# Minibinder swaps against a WXG100 family protein

The target is a WXG100 family type VII secretion target from Erysipelotrichaceae.

Target sequence: MRINVDMNQLIQNASFVQNQAEEYAEVYHRVYQLLQQMEGYWKGKDFLAFSTQLQSFRSDFELMKKILIEYASYLRESAAVYARLQDECAAMAGRLRC

Starting binder: MSPSEQLEELQRLVEAMKELIQRAVERRPGGSEPGRNLKEQGDKVESNLEDFLDEIEEFLEDLES

Computed backbone of the complex, before any changes:
Amino acid sequence: MRINVDMNQLIQNASFVQNQAEEYAEVYHRVYQLLQQMEGYWKGKDFLAFSTQLQSFRSDFELMKKILIEYASYLRESAAVYARLQDECAAMAGRLRC
Amino acid sequence: MSPSEQLEELQRLVEAMKELIQRAVERRPGGSEPGRNLKEQGDKVESNLEDFLDEIEEFLEDLES
């Protein structure tokens, strides 16, 4: 039995993942803005170590955004492939009935 | 904004990052290579965020002492 794929659900999931990725990026940019404000106020070795650790995560956060957006594109491309296959199956079935 | 308020806001933002990633990763279909890649990076980032939340909690406890 072939898997029954709901192309509209794939597109809805792609839009959801895209929106989550954009909101996630807005939040981590706010994290780094807040950290910069804290550097102007907080003056200590403990804060420097803390800030250094958070800076070390930055590339992982940026890669996460990229992977989320690429995944949304993958879902949309998958929906387009299944839509084309469905059209071809429907066309073939119509010819057989004739 | 006071030092404790700055740390609490930072905590709130980091918790929001974690939740947004978890919700996005939950929408993946299983068994695909792109889905596995998303899960793997999501787990790494979640681990980073949990480490950072631990640091924030330590700073908040220090302010109370």

All structures and binding outcomes here come from computed models of the complex, not from measurements.

## The two binder helices

Are L7D, I21F and L49I together bad news for binding? Yes, predicted binding is far worse than for the reference, the best design so far, which stays unchanged. Binder Leu7 lies against target Met38 and Trp42, whereas Asp7 only grazes Met38, and binder Gln6 loses its hydrogen bond to Trp42. Phe21 keeps target Tyr24 and Met64, while Ile49 adds Asp60 and Met64 to its Phe61 contact. A charge beside a greasy patch is a plausible culprit, but no swap is isolated.

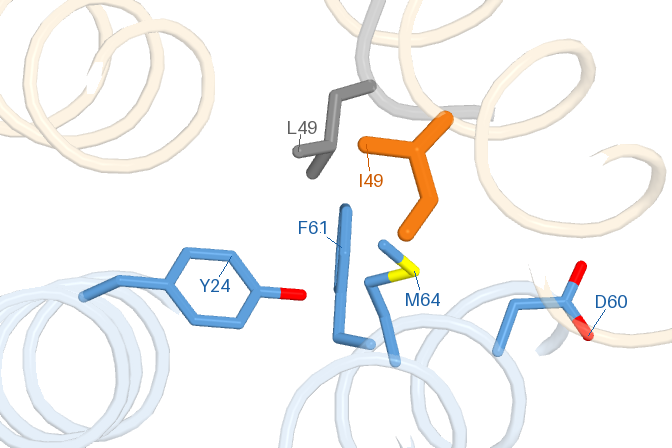
L49I near target Tyr24, Asp60, Phe61 and Met64, with the old binder overlaid on the new pose: old side chain gray, new orange, target residues blue. Each close-up shows one of several predicted models, with close polar atoms joined by dashes; the description keeps to bonds found in a majority of the models.

Should I expect G42N and L49V to leave binding intact, or change it? Leave it intact, the models say, so the reference stands. Binder Asn42, like glycine, only brushes target Met64. Val49 still meets target Phe61, suggesting that a smaller hydrophobic side chain suffices.

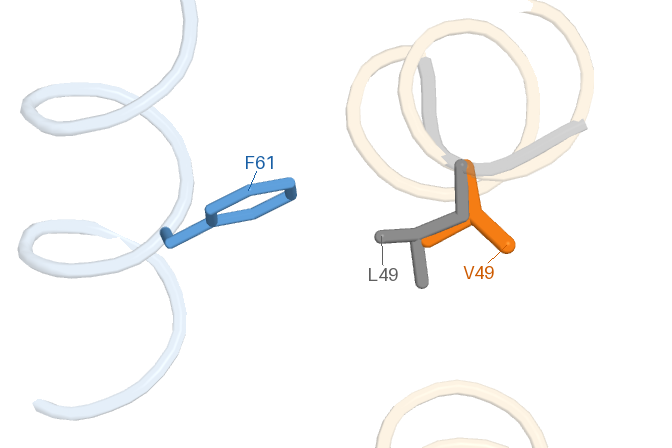
L49V beside target Phe61.

## The loop and its flanking helices

Do R27L, P29I and N48E make this binder stickier? Yes, it is predicted to be stickier, and it becomes the reference. Binder Leu27 gives up arginine's hydrogen bond to target Asn13 but still touches Asn13 and Phe16 and adds Val17. In the loop, Ile29 keeps target Leu75 and forms a backbone hydrogen bond to Tyr71; unlike proline, it has a backbone NH to offer. Glu48 stays against target Phe57 but trades a hydrogen bond to Asp60 for a like-charge approach. Gains around the loop may outweigh that repulsion, though credit cannot be divided.

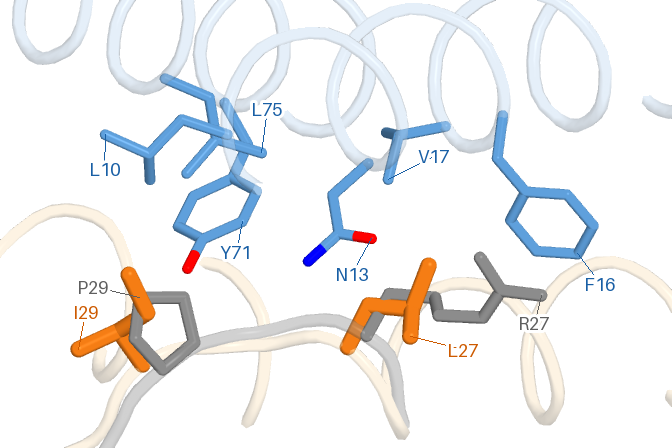
R27L and P29I with target Asn13, Phe16, Val17, Tyr71 and Leu75.

Weaker or stronger: the binder with P3M and I56M? Neither, by prediction, and neither swap is kept. Binder Met3 replaces proline against target Trp42, and Met56 replaces isoleucine against Phe50. Some neighboring contacts with target Phe47 and Phe50 fade, but methionine seems an adequate nonpolar substitute.

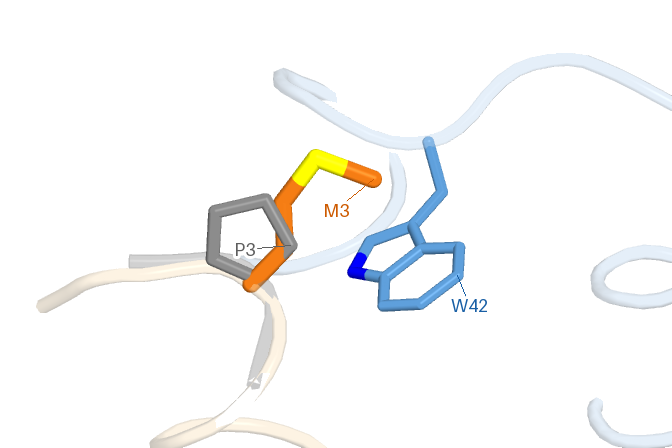
P3M beside target Trp42.

Do N37K and F52L leave the binder binding better or worse than the reference? Better in the models, so both are carried forward. Binder Asn37 hardly reaches target Ile67, while the longer Lys37 rests on it and forms a salt bridge with Glu70. Leu52 retains phenylalanine's contacts with target Phe50 and Leu54 and adds Phe57, perhaps fitting more easily among the rings. Either swap could be responsible.

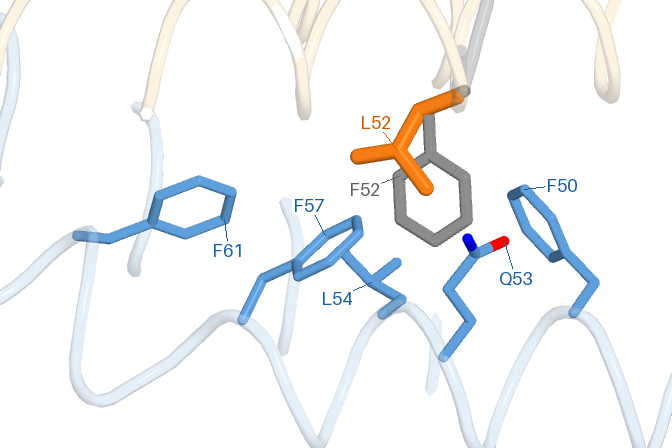
F52L among target Phe50, Gln53, Leu54, Phe57 and Phe61.

Are K37N and G42A bad news for binding? No, they are predicted to be neither good nor bad, and the reference stays. Restoring binder Asn37 removes the bridge to target Glu70, while Ala42 gains contact with Met64. Either the bridge matters little, which would point to Leu52 for the previous gain, or alanine compensates.

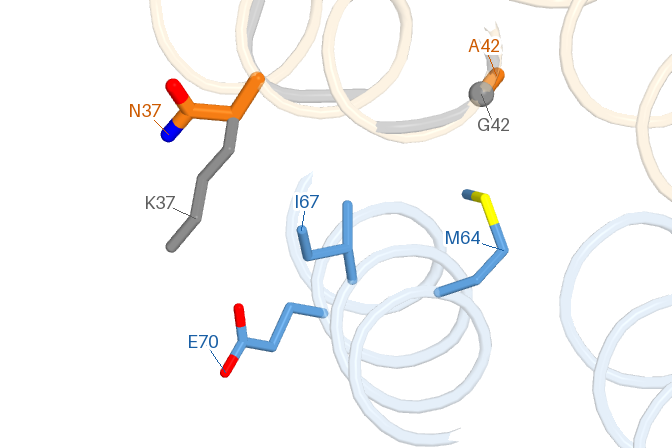
K37N and G42A with target Met64, Ile67 and Glu70.

## Along the first helix

Should P3V, L27H and R28V leave binding intact, or change it? Predicted binding stays intact, and the reference remains. Binder Val3 keeps target Trp42. His27 holds Asn13 and Phe16 but loses Val17, while Val28 settles against Tyr71, which arginine only skims. These small gains and losses may cancel.

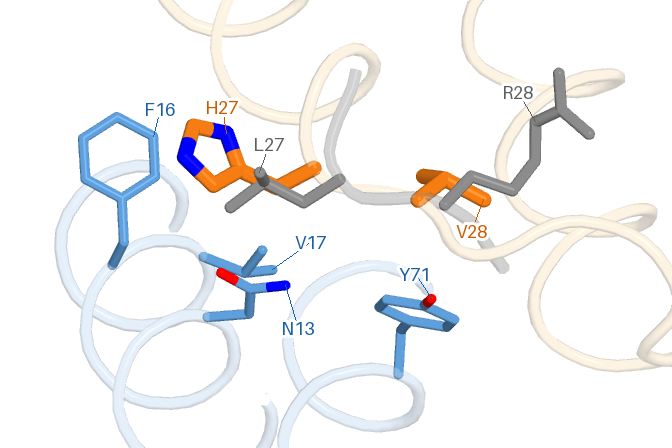
L27H and R28V with target Asn13, Phe16, Val17 and Tyr71.

Do E9G, L13A and A16S make the binder stickier? No, it is modelled as about equally sticky, and the swaps are dropped. Binder Gly9 loses glutamate's salt bridge to target Arg30 and most contact with Leu34. Ala13 largely vacates leucine's place against Val27, Arg30 and Val31, and Ser16, like alanine, scarcely reaches Val27. The contacts do not explain why these losses cost so little.

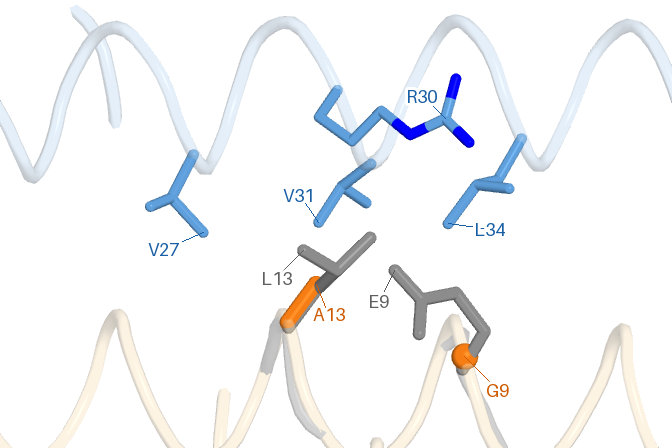
L13A and E9G with target Val27, Arg30, Val31 and Leu34.

Weaker or stronger: the binder with P3F and Q6M? Neither is predicted, so the reference holds. Binder Phe3 spreads beyond target Trp42 to Met38, Tyr41 and Phe47. Met6 keeps Met38 and adds Leu34, Gln37 and Tyr41, but gives up glutamine's hydrogen bond to Trp42. The broader nonpolar coverage may merely offset the lost polar contact.

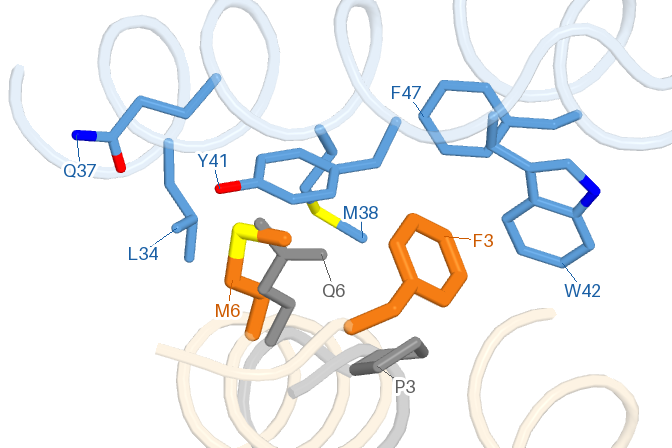
Q6M and P3F with target Leu34, Gln37, Met38, Tyr41, Trp42 and Phe47.

Do R12W and I21M leave binding better or worse than the reference? Neither; computed binding looks about equal, and both are set aside. Binder Trp12 removes arginine's like-charge approach to target Arg30 but finds no lasting partner. Met21 covers target Tyr24 and Met64 as isoleucine does, apparently an even exchange.

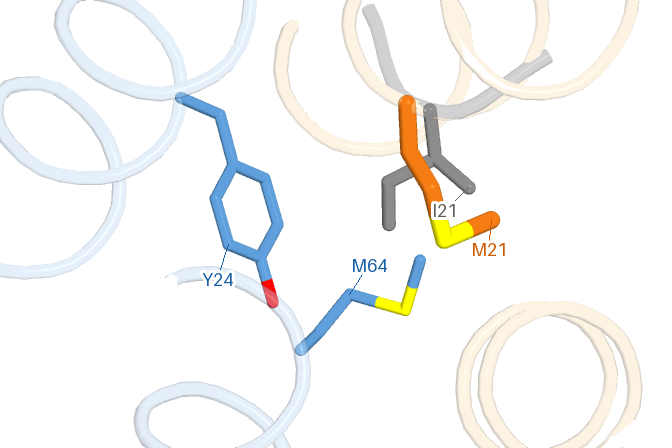
I21M beside target Tyr24 and Met64.

Are L20N, A24V and E48D bad news for binding? No, the prediction is neutral, and the reference continues. Binder Leu20 leans on target Glu23 and Tyr24; Asn20 keeps Tyr24 and hydrogen-bonds to its backbone, Gln20 and Glu23. Binder Val24 extends from target Gln20 to Val17 and Leu68. Asp48 retains Phe57 and the repulsion with Asp60. The new hydrogen bonds may only repay the cost of shedding water.

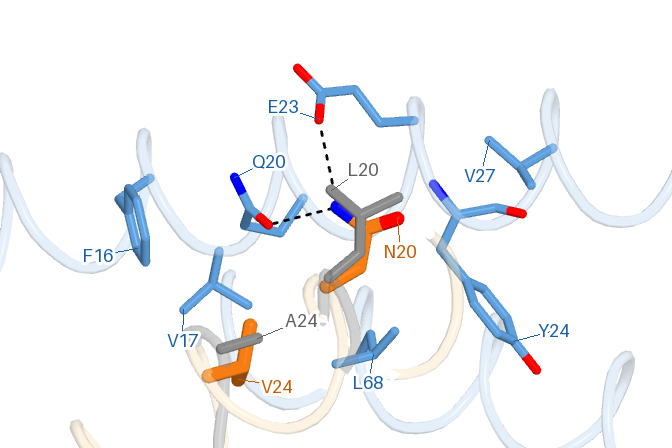
L20N and A24V with target Val17, Gln20, Glu23, Tyr24 and Leu68.

Should I expect Q22R and L27Y to leave binding intact, or change it? Expect it to stay intact, with the reference unchanged. Binder position 22 has no consistent target contact as either residue. Tyr27 preserves leucine's contacts with target Asn13, Phe16 and Val17 and adds a backbone hydrogen bond to Tyr71. This site seems to accept rings without rewarding them.

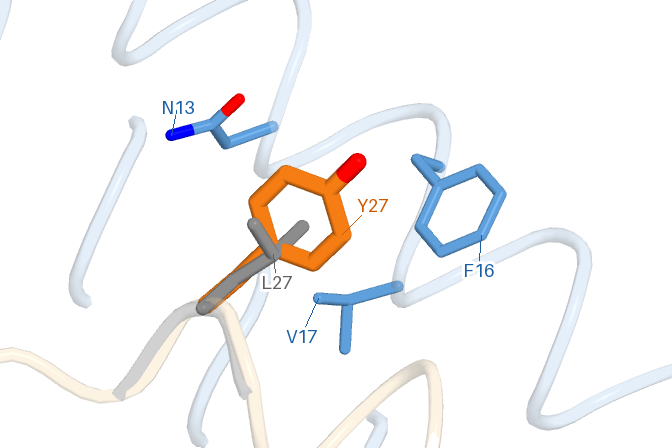
L27Y with target Asn13, Phe16 and Val17.

Do M17Q and K44F make the binder stickier? No, predicted stickiness is about equal, and neither is adopted. Binder Gln17 loses target Val27 but keeps Tyr24, Tyr28 and Phe61, perhaps because it is close to methionine in length. Phe44 still touches target Asp60 without lysine's salt bridge, suggesting that this bridge is dispensable.

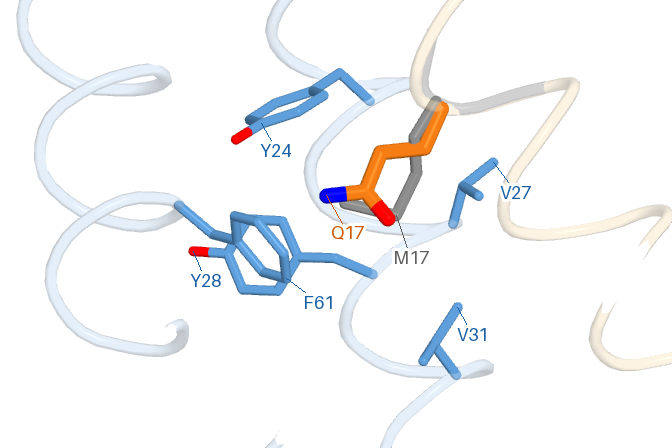
M17Q among target Tyr24, Val27, Tyr28, Val31 and Phe61.

## The target's Trp42 and Asp60 patches

Weaker or stronger: the binder with L7D, R12L and E48D? Plainly weaker in the prediction, so the reference is retained. Binder Asp7 loses leucine's contact with target Trp42, as do neighboring Pro3 and the Gln6 hydrogen bond, while binder Leu10 leaves target Met38. Leu12 sheds the repulsion with target Arg30 and finds no partner; Asp48 keeps glutamate's contacts. E48D and another swap at position 12 appeared in neutral rounds, whereas both rounds with L7D suffer, making it the likeliest cause.

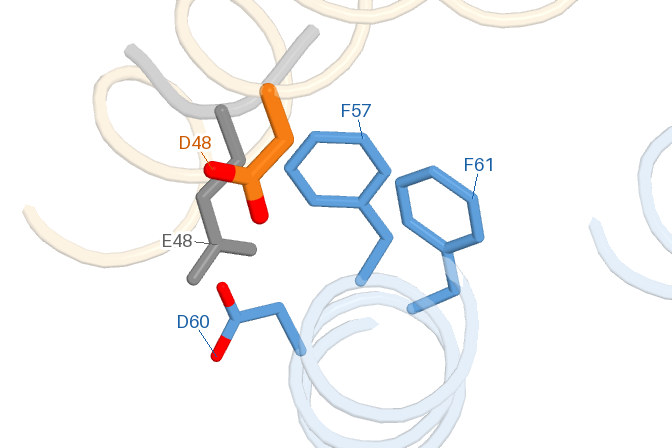
E48D with target Phe57, Asp60 and Phe61.

Do Q6E and R12M leave binding better or worse than the reference? Neither; modelled binding is similar, and the swaps are not kept. Binder Glu6 retains target Met38 and the Trp42 hydrogen bond, adds Leu34 and hydrogen-bonds to Tyr41. Met12 ends the repulsion with target Arg30 but makes no stable contact. An acid may be tolerated at position 6 because it finds hydrogen-bond donors.

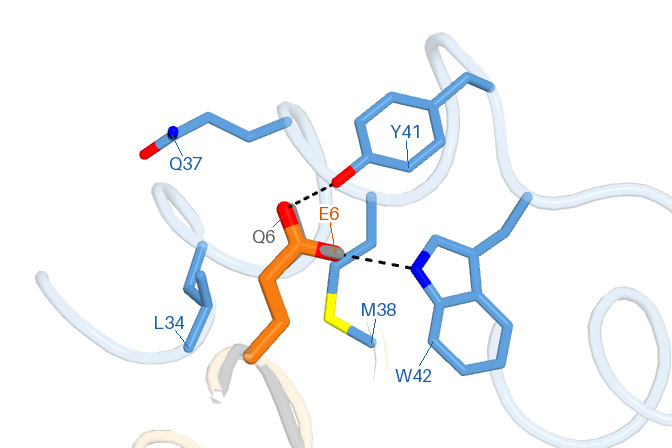
Q6E with target Leu34, Gln37, Met38, Tyr41 and Trp42.

Are R28I and E48M bad news for binding? No, neither good nor bad by prediction, and the reference stands. Binder Ile28, like arginine, only skims target Tyr71. Met48 keeps target Phe57 and Asp60 without the like-charge clash, while binder Lys44 loses close contact with Asp60. That clash appears to cost little.

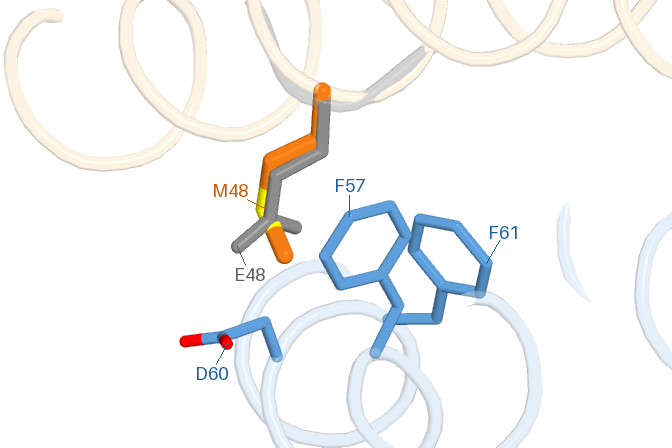
E48M with target Phe57, Asp60 and Phe61.

## What the target wants

The best design overall carries R27L, P29I, N37K, N48E and F52L. It is predicted to bind better than the start, with a confidently modelled interface.

Final binder: MSPSEQLEELQRLVEAMKELIQRAVELRIGGSEPGRKLKEQGDKVESELEDLLDEIEEFLEDLES

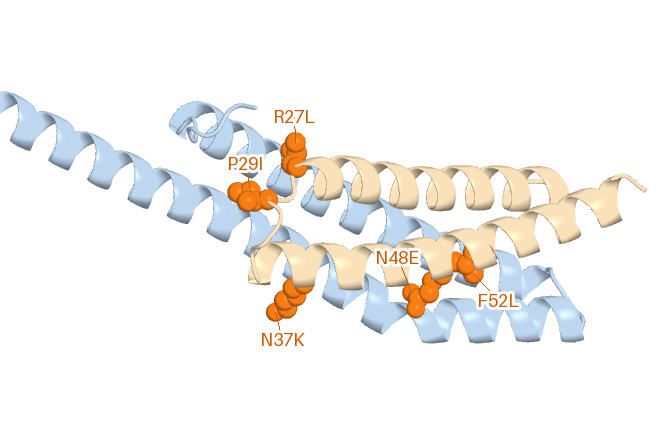
The whole final complex, with the target pale blue, the binder pale orange and side chains that differ from the start as orange spheres.

The predictions favor a largely nonpolar binder face. The clearest case is binder Leu7 against target Trp42, where aspartate is the swap to avoid. Medium-sized hydrophobic side chains at binder positions 21 and 49 cover target Tyr24, Met64 and Phe61. Binder Leu10, Leu38 and Val45 also make broad contacts, though none was varied.

The predicted gains come in groups: Leu27, Ile29 and Glu48 together, then Lys37 with Leu52. They suggest an uncharged side chain at binder position 27 against target Phe16, a backbone at 29 able to hydrogen-bond to Tyr71, and leucine at 52 among Phe50, Leu54 and Phe57.

Binder positions 3, 6, 12, 28 and 48 tolerate varied chemistry. The salt bridges from positions 9, 37 and 44 each disappear in neutral rounds, so the predictions favor protecting the hydrophobic contact at Trp42 over adding polar contacts or bulk.